# Shaping a minibinder against Cmr5

The site on the CRISPR type III-B/RAMP module-associated protein Cmr5 poses a problem of mixed chemistry. Its helices expose aliphatic and aromatic side chains among polar and charged ones, so a binder must cover greasy surface without stranding groups that need water or a hydrogen-bond partner.

Target sequence: MENLDMKCAQLGARIGSKVEEKILTDALGVLQEQGVYAFFLYLEANKKHDGKFISNQCLKFMGSTPEHNSLITSNDEENKPFPRILALSEDLDNLLFARDLLLQALVYGRYHAKINSKKEPQ

Starting binder, 65 residues: MTLEELRELINRDFGDADEWEAFFEASGVTLEEFAEQANKQGINIPAFLRAFRPIFEDFLEEARQ

In silico complex, binder last:
Amino acid sequence: MENLDMKCAQLGARIGSKVEEKILTDALGVLQEQGVYAFFLYLEANKKHDGKFISNQCLKFMGSTPEHNSLITSNDEENKPFPRILALSEDLDNLLFARDLLLQALVYGRYHAKINSKKEPQ
Amino acid sequence: MTLEELRELINRDFGDADEWEAFFEASGVTLEEFAEQANKQGINIPAFLRAFRPIFEDFLEEARQ
Repeated sequence: MENLDMKCAQLGARIGSKVEEKILTDALGVLQEQGVYAFFLYLEANKKHDGKFISNQCLKFMGSTPEHNSLITSNDEENKPFPRILALSEDLDNLLFARDLLLQALVYGRYHAKINSKKEPQ
Repeated sequence: MTLEELRELINRDFGDADEWEAFFEASGVTLEEFAEQANKQGINIPAFLRAFRPIFEDFLEEARQ
């Protein structure tokens, strides 16, 4: 049986090792208040703070999680998130589940980014 | 909220709707598509636009270069 909390922590660690705490705090706010569609739009638009990196990591996670029945289709030729996010939005239960998993991962990512920023100043 | 209402809101409170439209299109969505999804997803449009304003301003600055 797959451990979803561990998968969220692993995603968070991957994201938090590469980006600043501020983008994760702001993205978390958008996800919490505005939902999954707005969250991905925010990330794709935020070119100065590695938003595309975070978007891609979240899409890869959603394309392989849960193992038996992933939230979105696996990666295809096109690297645009919105068709798959819109398809996800047609199933409210899966949409809310994805939101909860992404929230959990970003909380982990924010903590990792905070720890890394304190270690990096040399 | 219709597309026309969204454009009017933006022009009134958030700047130039044509510039915001360009920003959304550069981000992968049309303004019309955003209006439709905002209604379906329950997005608080004024709150959304306030949250996006700093990165919208970055977009405008980059476009001037």

All structures and effects on binding here are computed, not measured. Each mutant is made from and compared with the baseline, the best design so far.

## Helices 3 and 4

Q: Binder Gln41, in helix 3, rests against target Tyr37 and hydrogen-bonds to target Ser89. What does Q41N do?

A: Predicted affinity falls sharply, and the mutant cannot be placed reliably on the target. Asparagine keeps the amide but is one carbon shorter, so reach probably matters here.

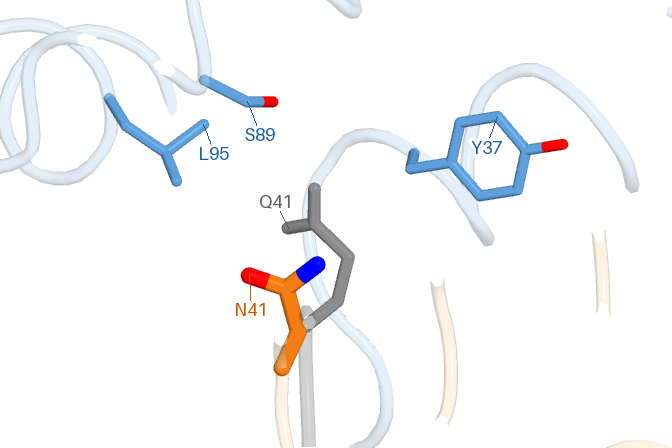
Q41N laid onto the baseline pose, with the old side chain gray, the new one orange, and target Tyr37, Ser89 and Leu95 blue. These views use one predicted model apiece and draw its polar contacts as dashes; a bond that most other predictions lack is treated as absent in the text.

Q: Binder Glu61, in helix 4, has no lasting contact with the target. How does E61Q fare?

A: It is predicted to bind about as well as the baseline. Glutamine finds no steady partner either, suggesting that this charge contributes little.

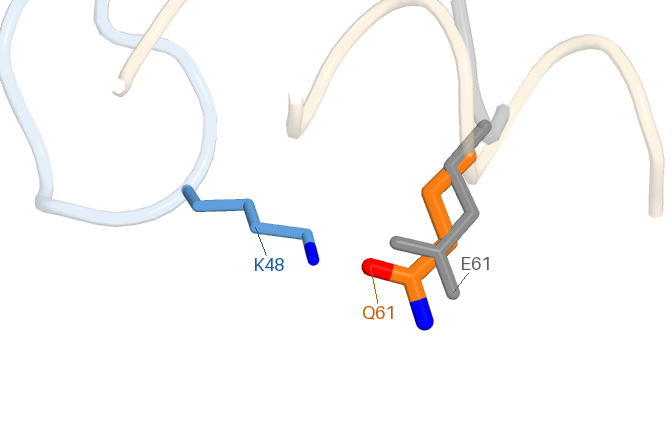
E61Q, shown with target Lys48.

Q: In helix 3, binder Gln37 lies against target Tyr37 and Leu86. What follows from Q37W?

A: The mutant is predicted to bind far worse. No trustworthy pose emerges, perhaps because the rigid indole cannot fit where a slender, flexible glutamine does.

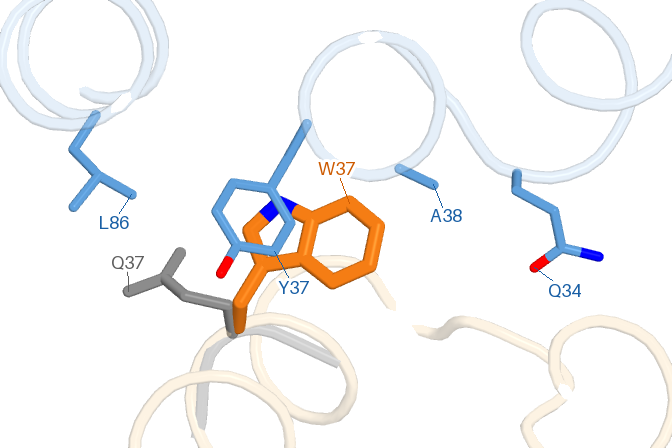
Q37W laid onto the baseline pose, with target Gln34, Tyr37, Ala38 and Leu86.

Q: Binder Ile55, in helix 4, touches target Tyr42, Ala45 and Asn46. What is the effect of I55Q?

A: The replacement is expected to hurt, and it leaves the binding arrangement uncertain. A polar amide is probably a poor cover for the target's ring and methyl group.

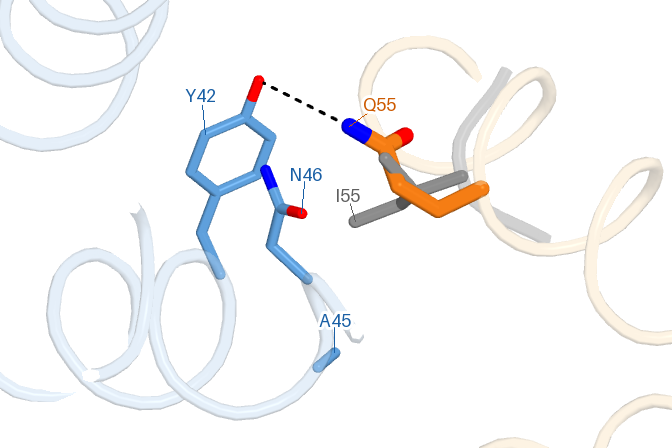
I55Q, with target Tyr42, Ala45 and Asn46.

Q: I55S puts a small hydroxyl side chain in place of that same isoleucine. How does it compare with the baseline?

A: The modelled interface deteriorates. Serine keeps only the contact with target Asn46, while binder Phe52 picks up target Ala45. Both replacements point to a need for nonpolar bulk here.

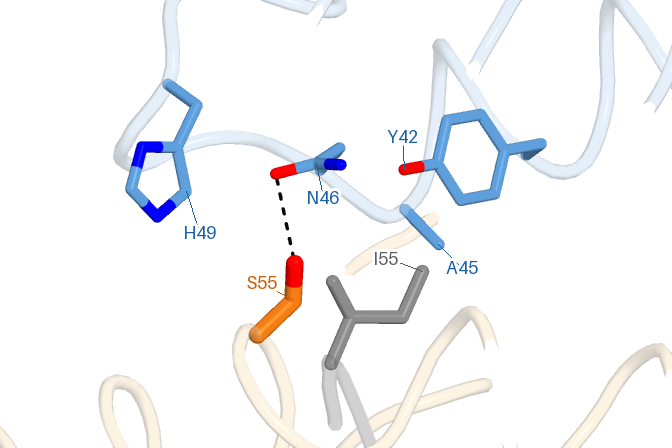
I55S, with target Tyr42, Ala45, Asn46 and His49.

## The loops and helix 2

Q: Binder Val29 sits in a loop against target Leu41 and Phe82. What happens with V29W?

A: Predicted affinity falls, and no dependable pose is found. Tryptophan matches the greasy character of this patch but may be too large for it.

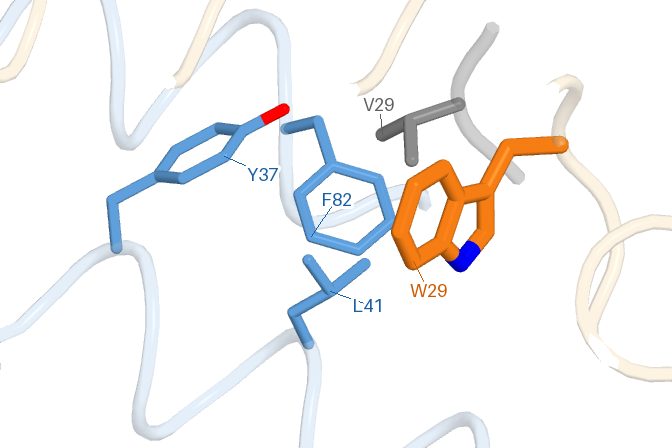
V29W, with target Tyr37, Leu41 and Phe82.

Q: What if V29E brings a charge to the valine's place beside target Leu41 and Phe82?

A: This mutant is predicted to bind worse. Glutamate hydrogen-bonds to target Tyr37 and still touches Phe82 but loses Leu41, while binder Ile43 settles against target Tyr37. The gains probably cannot repay the lost hydrophobic contact and the cost of partly burying a charge.

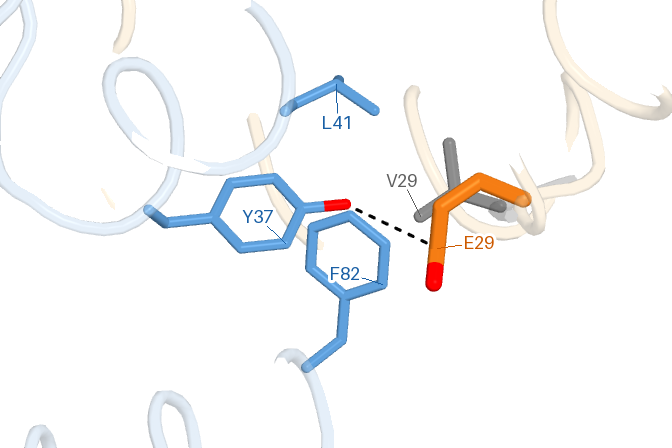
V29E, with target Tyr37, Leu41 and Phe82.

Q: Binder Ile43, in the next loop, only grazes target Gln34, Tyr37 and Ala38. What does I43L do?

A: Predicted affinity is essentially unchanged. Leucine brushes target Gln34 and Tyr37, so the two isomers seem to serve similarly in this baseline.

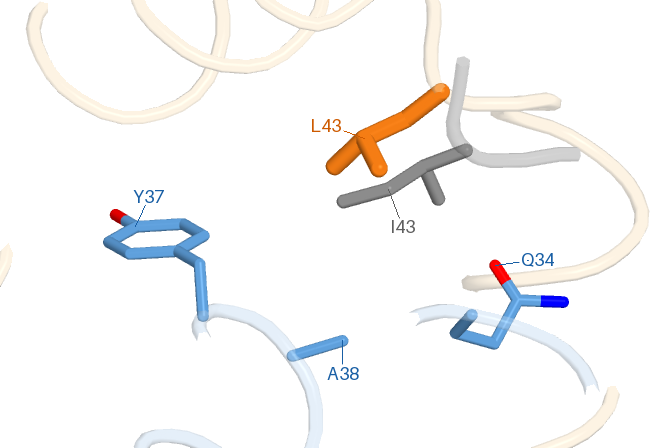
I43L, with target Gln34, Tyr37 and Ala38.

Q: In helix 2, binder Ser27 rests on target Ala45. How does S27Y fare?

A: It is expected to hurt. Tyrosine reaches target Glu44, Ala45 and Lys47 and hydrogen-bonds to the Ala45 backbone. Binder Phe52 also gains target Ala45, but binder Val29 loses target Phe82. The ring may win its contacts by disturbing the neighbouring fit.

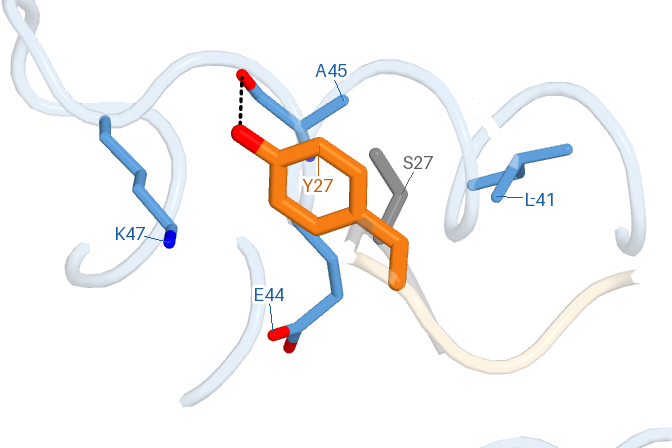
S27Y, with target Leu41, Glu44, Ala45 and Lys47.

Q: V29L enlarges by one carbon the binder side chain that meets target Leu41 and Phe82. What is the result?

A: The mutant is predicted to bind worse, with no well-defined placement. Since even this conservative replacement falls short, the loop probably needs valine's compact, branched shape as well as its hydrophobicity.

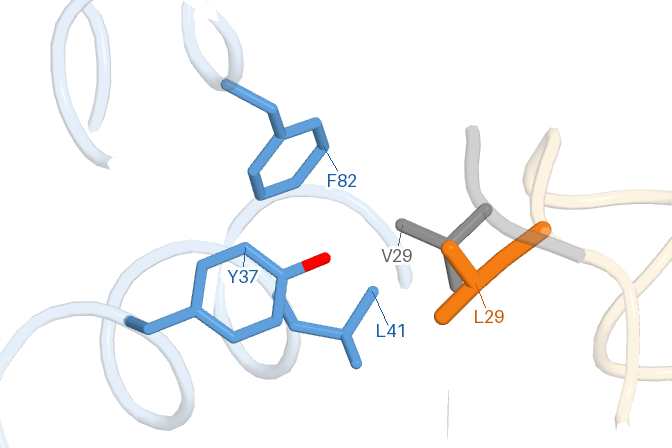
V29L, with target Tyr37, Leu41 and Phe82.

Q: S27A removes the hydroxyl from the binder serine that touches target Ala45. What follows?

A: Predicted affinity rises sharply, and this mutant becomes the baseline. Alanine sits against both Glu44 and Ala45 of the target. A methyl group likely lets the helices meet closely without stripping water from a hydroxyl.

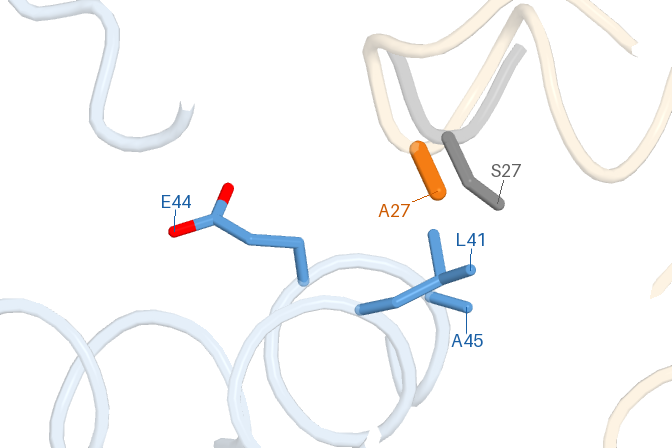
S27A, with target Leu41, Glu44 and Ala45.

## The interface rim along helix 4

Q: Binder Ala51 makes only glancing contact with target Val30 and Tyr42. What does A51Y do?

A: The modelled interface deteriorates, although tyrosine now lies against target Gly29, Val30 and Glu33. The contacts alone do not explain the decline, though crowding is possible.

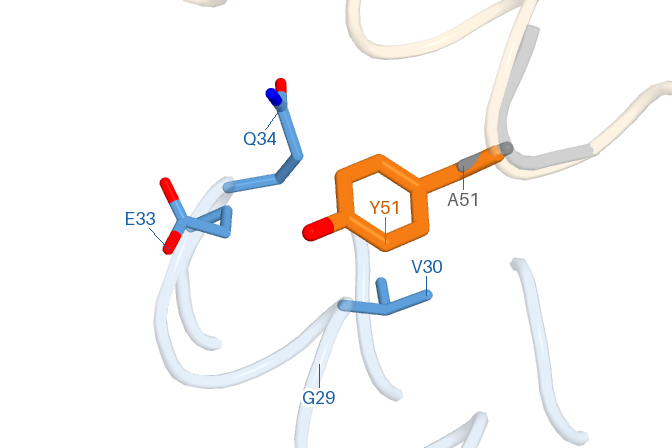
A51Y, with target Gly29, Val30, Glu33 and Gln34.

Q: Near the binder's C-terminus, Glu62 just brushes target Lys48. How does E62Y fare?

A: Predicted affinity falls. Tyrosine makes no consistent contact with the target, and so small a change in contacts leaves the cause unclear.

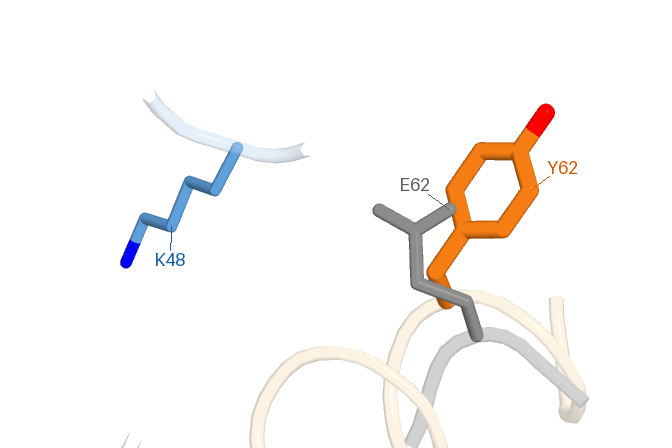
E62Y, shown with target Lys48.

Q: Binder Ala47 lightly touches target Gln34. What happens with A47V?

A: The mutant is predicted to bind better, so A47V joins S27A in the baseline. Valine itself only skims target Glu33 and Gln34. Relative to the previous baseline, however, binder Gln41 recovers its hydrogen bond to target Ser89, and binder Ile43 settles onto target Ala38. The benefit may be indirect, through better seating of the nearby loop.

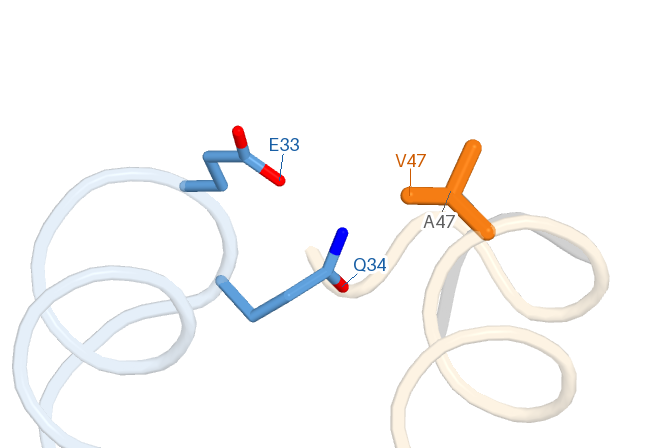
A47V, with target Glu33 and Gln34.

## Along the target's contact helix and adjoining loop

Q: Binder Ile43 now lies against target Tyr37 and Ala38. What is the effect of I43N?

A: The modelled interface deteriorates badly. Asparagine turns to target Gln34, hydrogen-bonding to its backbone and side chain, and binder Phe48 gains contact with that residue too. Meanwhile binder Gln41 loses target Tyr37 and Ser89, and binder Asn44 loses its backbone hydrogen bond to target Gln34. The new polar bonds appear to displace a more valuable arrangement that a hydrophobic residue supports.

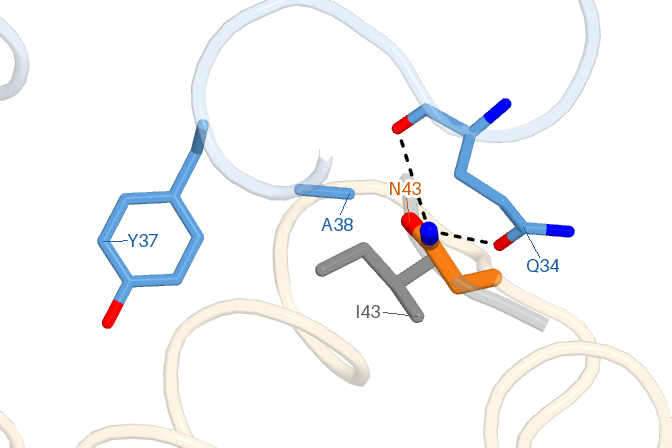
I43N, with target Gln34, Tyr37 and Ala38.

Q: Binder Ala27 meets target Glu44 and Ala45. How does A27F compare?

A: It is expected to hurt. Phenylalanine keeps both contacts and adds target Leu41, and binder Phe52 gains target Ala45, but binder Phe24 loses its hold on Leu41. As with tyrosine, a ring here seems to dislodge a neighbour.

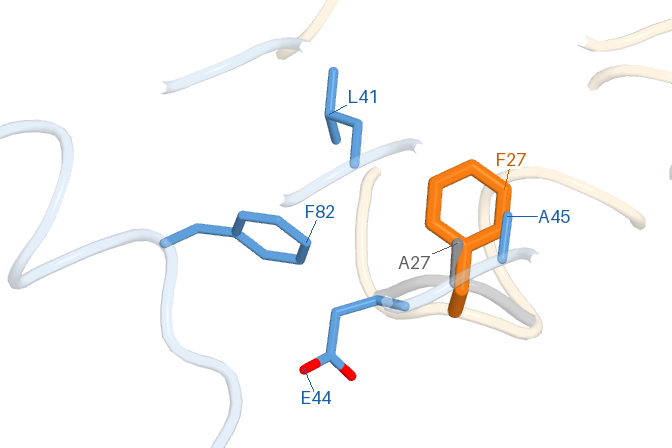
A27F, with target Leu41, Glu44, Ala45 and Phe82.

Q: Binder Phe52, in helix 4, presses against target Leu41 and Tyr42. What does F52L do?

A: Predicted affinity rises, and F52L is carried into the baseline. Leucine keeps only target Tyr42, but binder Phe48 gains target Val30 and Gln34. The smaller side chain may give that neighbouring ring room to settle.

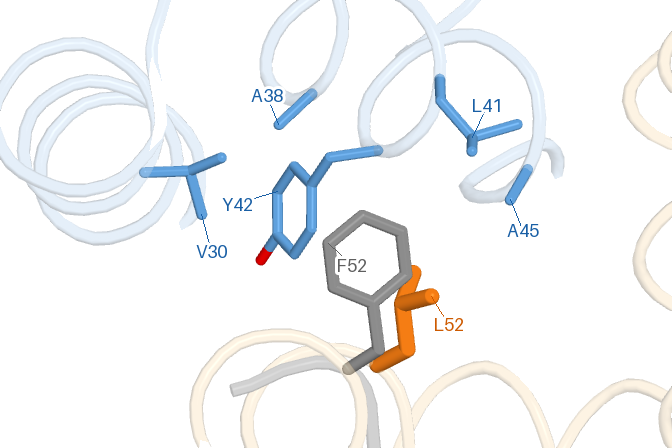
F52L, with target Val30, Ala38, Leu41, Tyr42 and Ala45.

Q: E62F replaces the binder glutamate that grazes target Lys48. What is the result?

A: Predicted affinity stays about level, and the baseline is kept. Phenylalanine has no stable target contact. The charge thus seems dispensable in this baseline, and the contacts do not reveal why tyrosine fares differently.

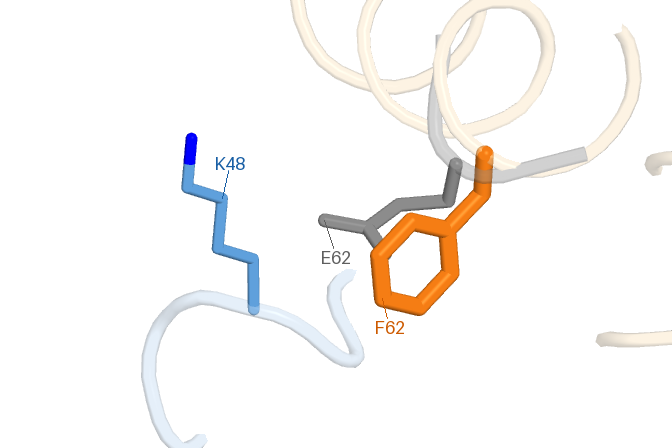
E62F, shown with target Lys48.

## The whole interface

The best design overall is S27A/A47V/F52L, which is predicted to bind far better than the start and has a confidently modelled interface.

Its sequence: MTLEELRELINRDFGDADEWEAFFEAAGVTLEEFAEQANKQGINIPVFLRALRPIFEDFLEEARQ

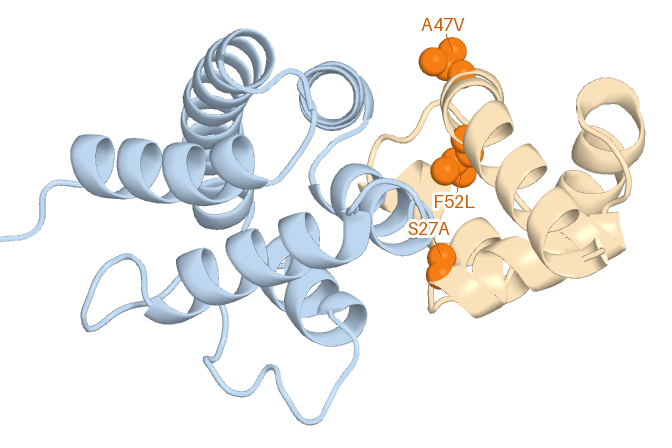
The final complex, with the target pale blue, the binder pale orange and the S27A/A47V/F52L side chains as orange spheres.

The predictions favor a closely fitted nonpolar face over target Ala38, Leu41, Tyr42 and Ala45. Binder Phe24, Val29, Phe34 and Phe48 surround target Leu41, while binder Phe23, Ala27 and Ile55 cover target Ala45. The roles of these phenylalanines rest on contacts alone, as none is replaced. Among the binder side chains tried, the preferences are tiny alanine at 27, compact valine at 29 and 47, leucine at 52, isoleucine at 55 and an aliphatic residue at 43.

Beside this core, the predictions favor glutamine at binder positions 37 and 41, both lying against target Tyr37, with Gln41 long enough to bond to target Ser89. The backbone of binder Asn44 ties the loop to target Gln34. Binder positions 61 and 62 offer no predicted gain.

The replacements to avoid in the binder are large rings at 27, 29, 37 and 51, even a modest enlargement at 29, polar groups at 29, 43 and 55, and a shorter amide at 41. On this target, a replacement that lets its neighbours sit well is expected to help more than one that adds contacts at their expense.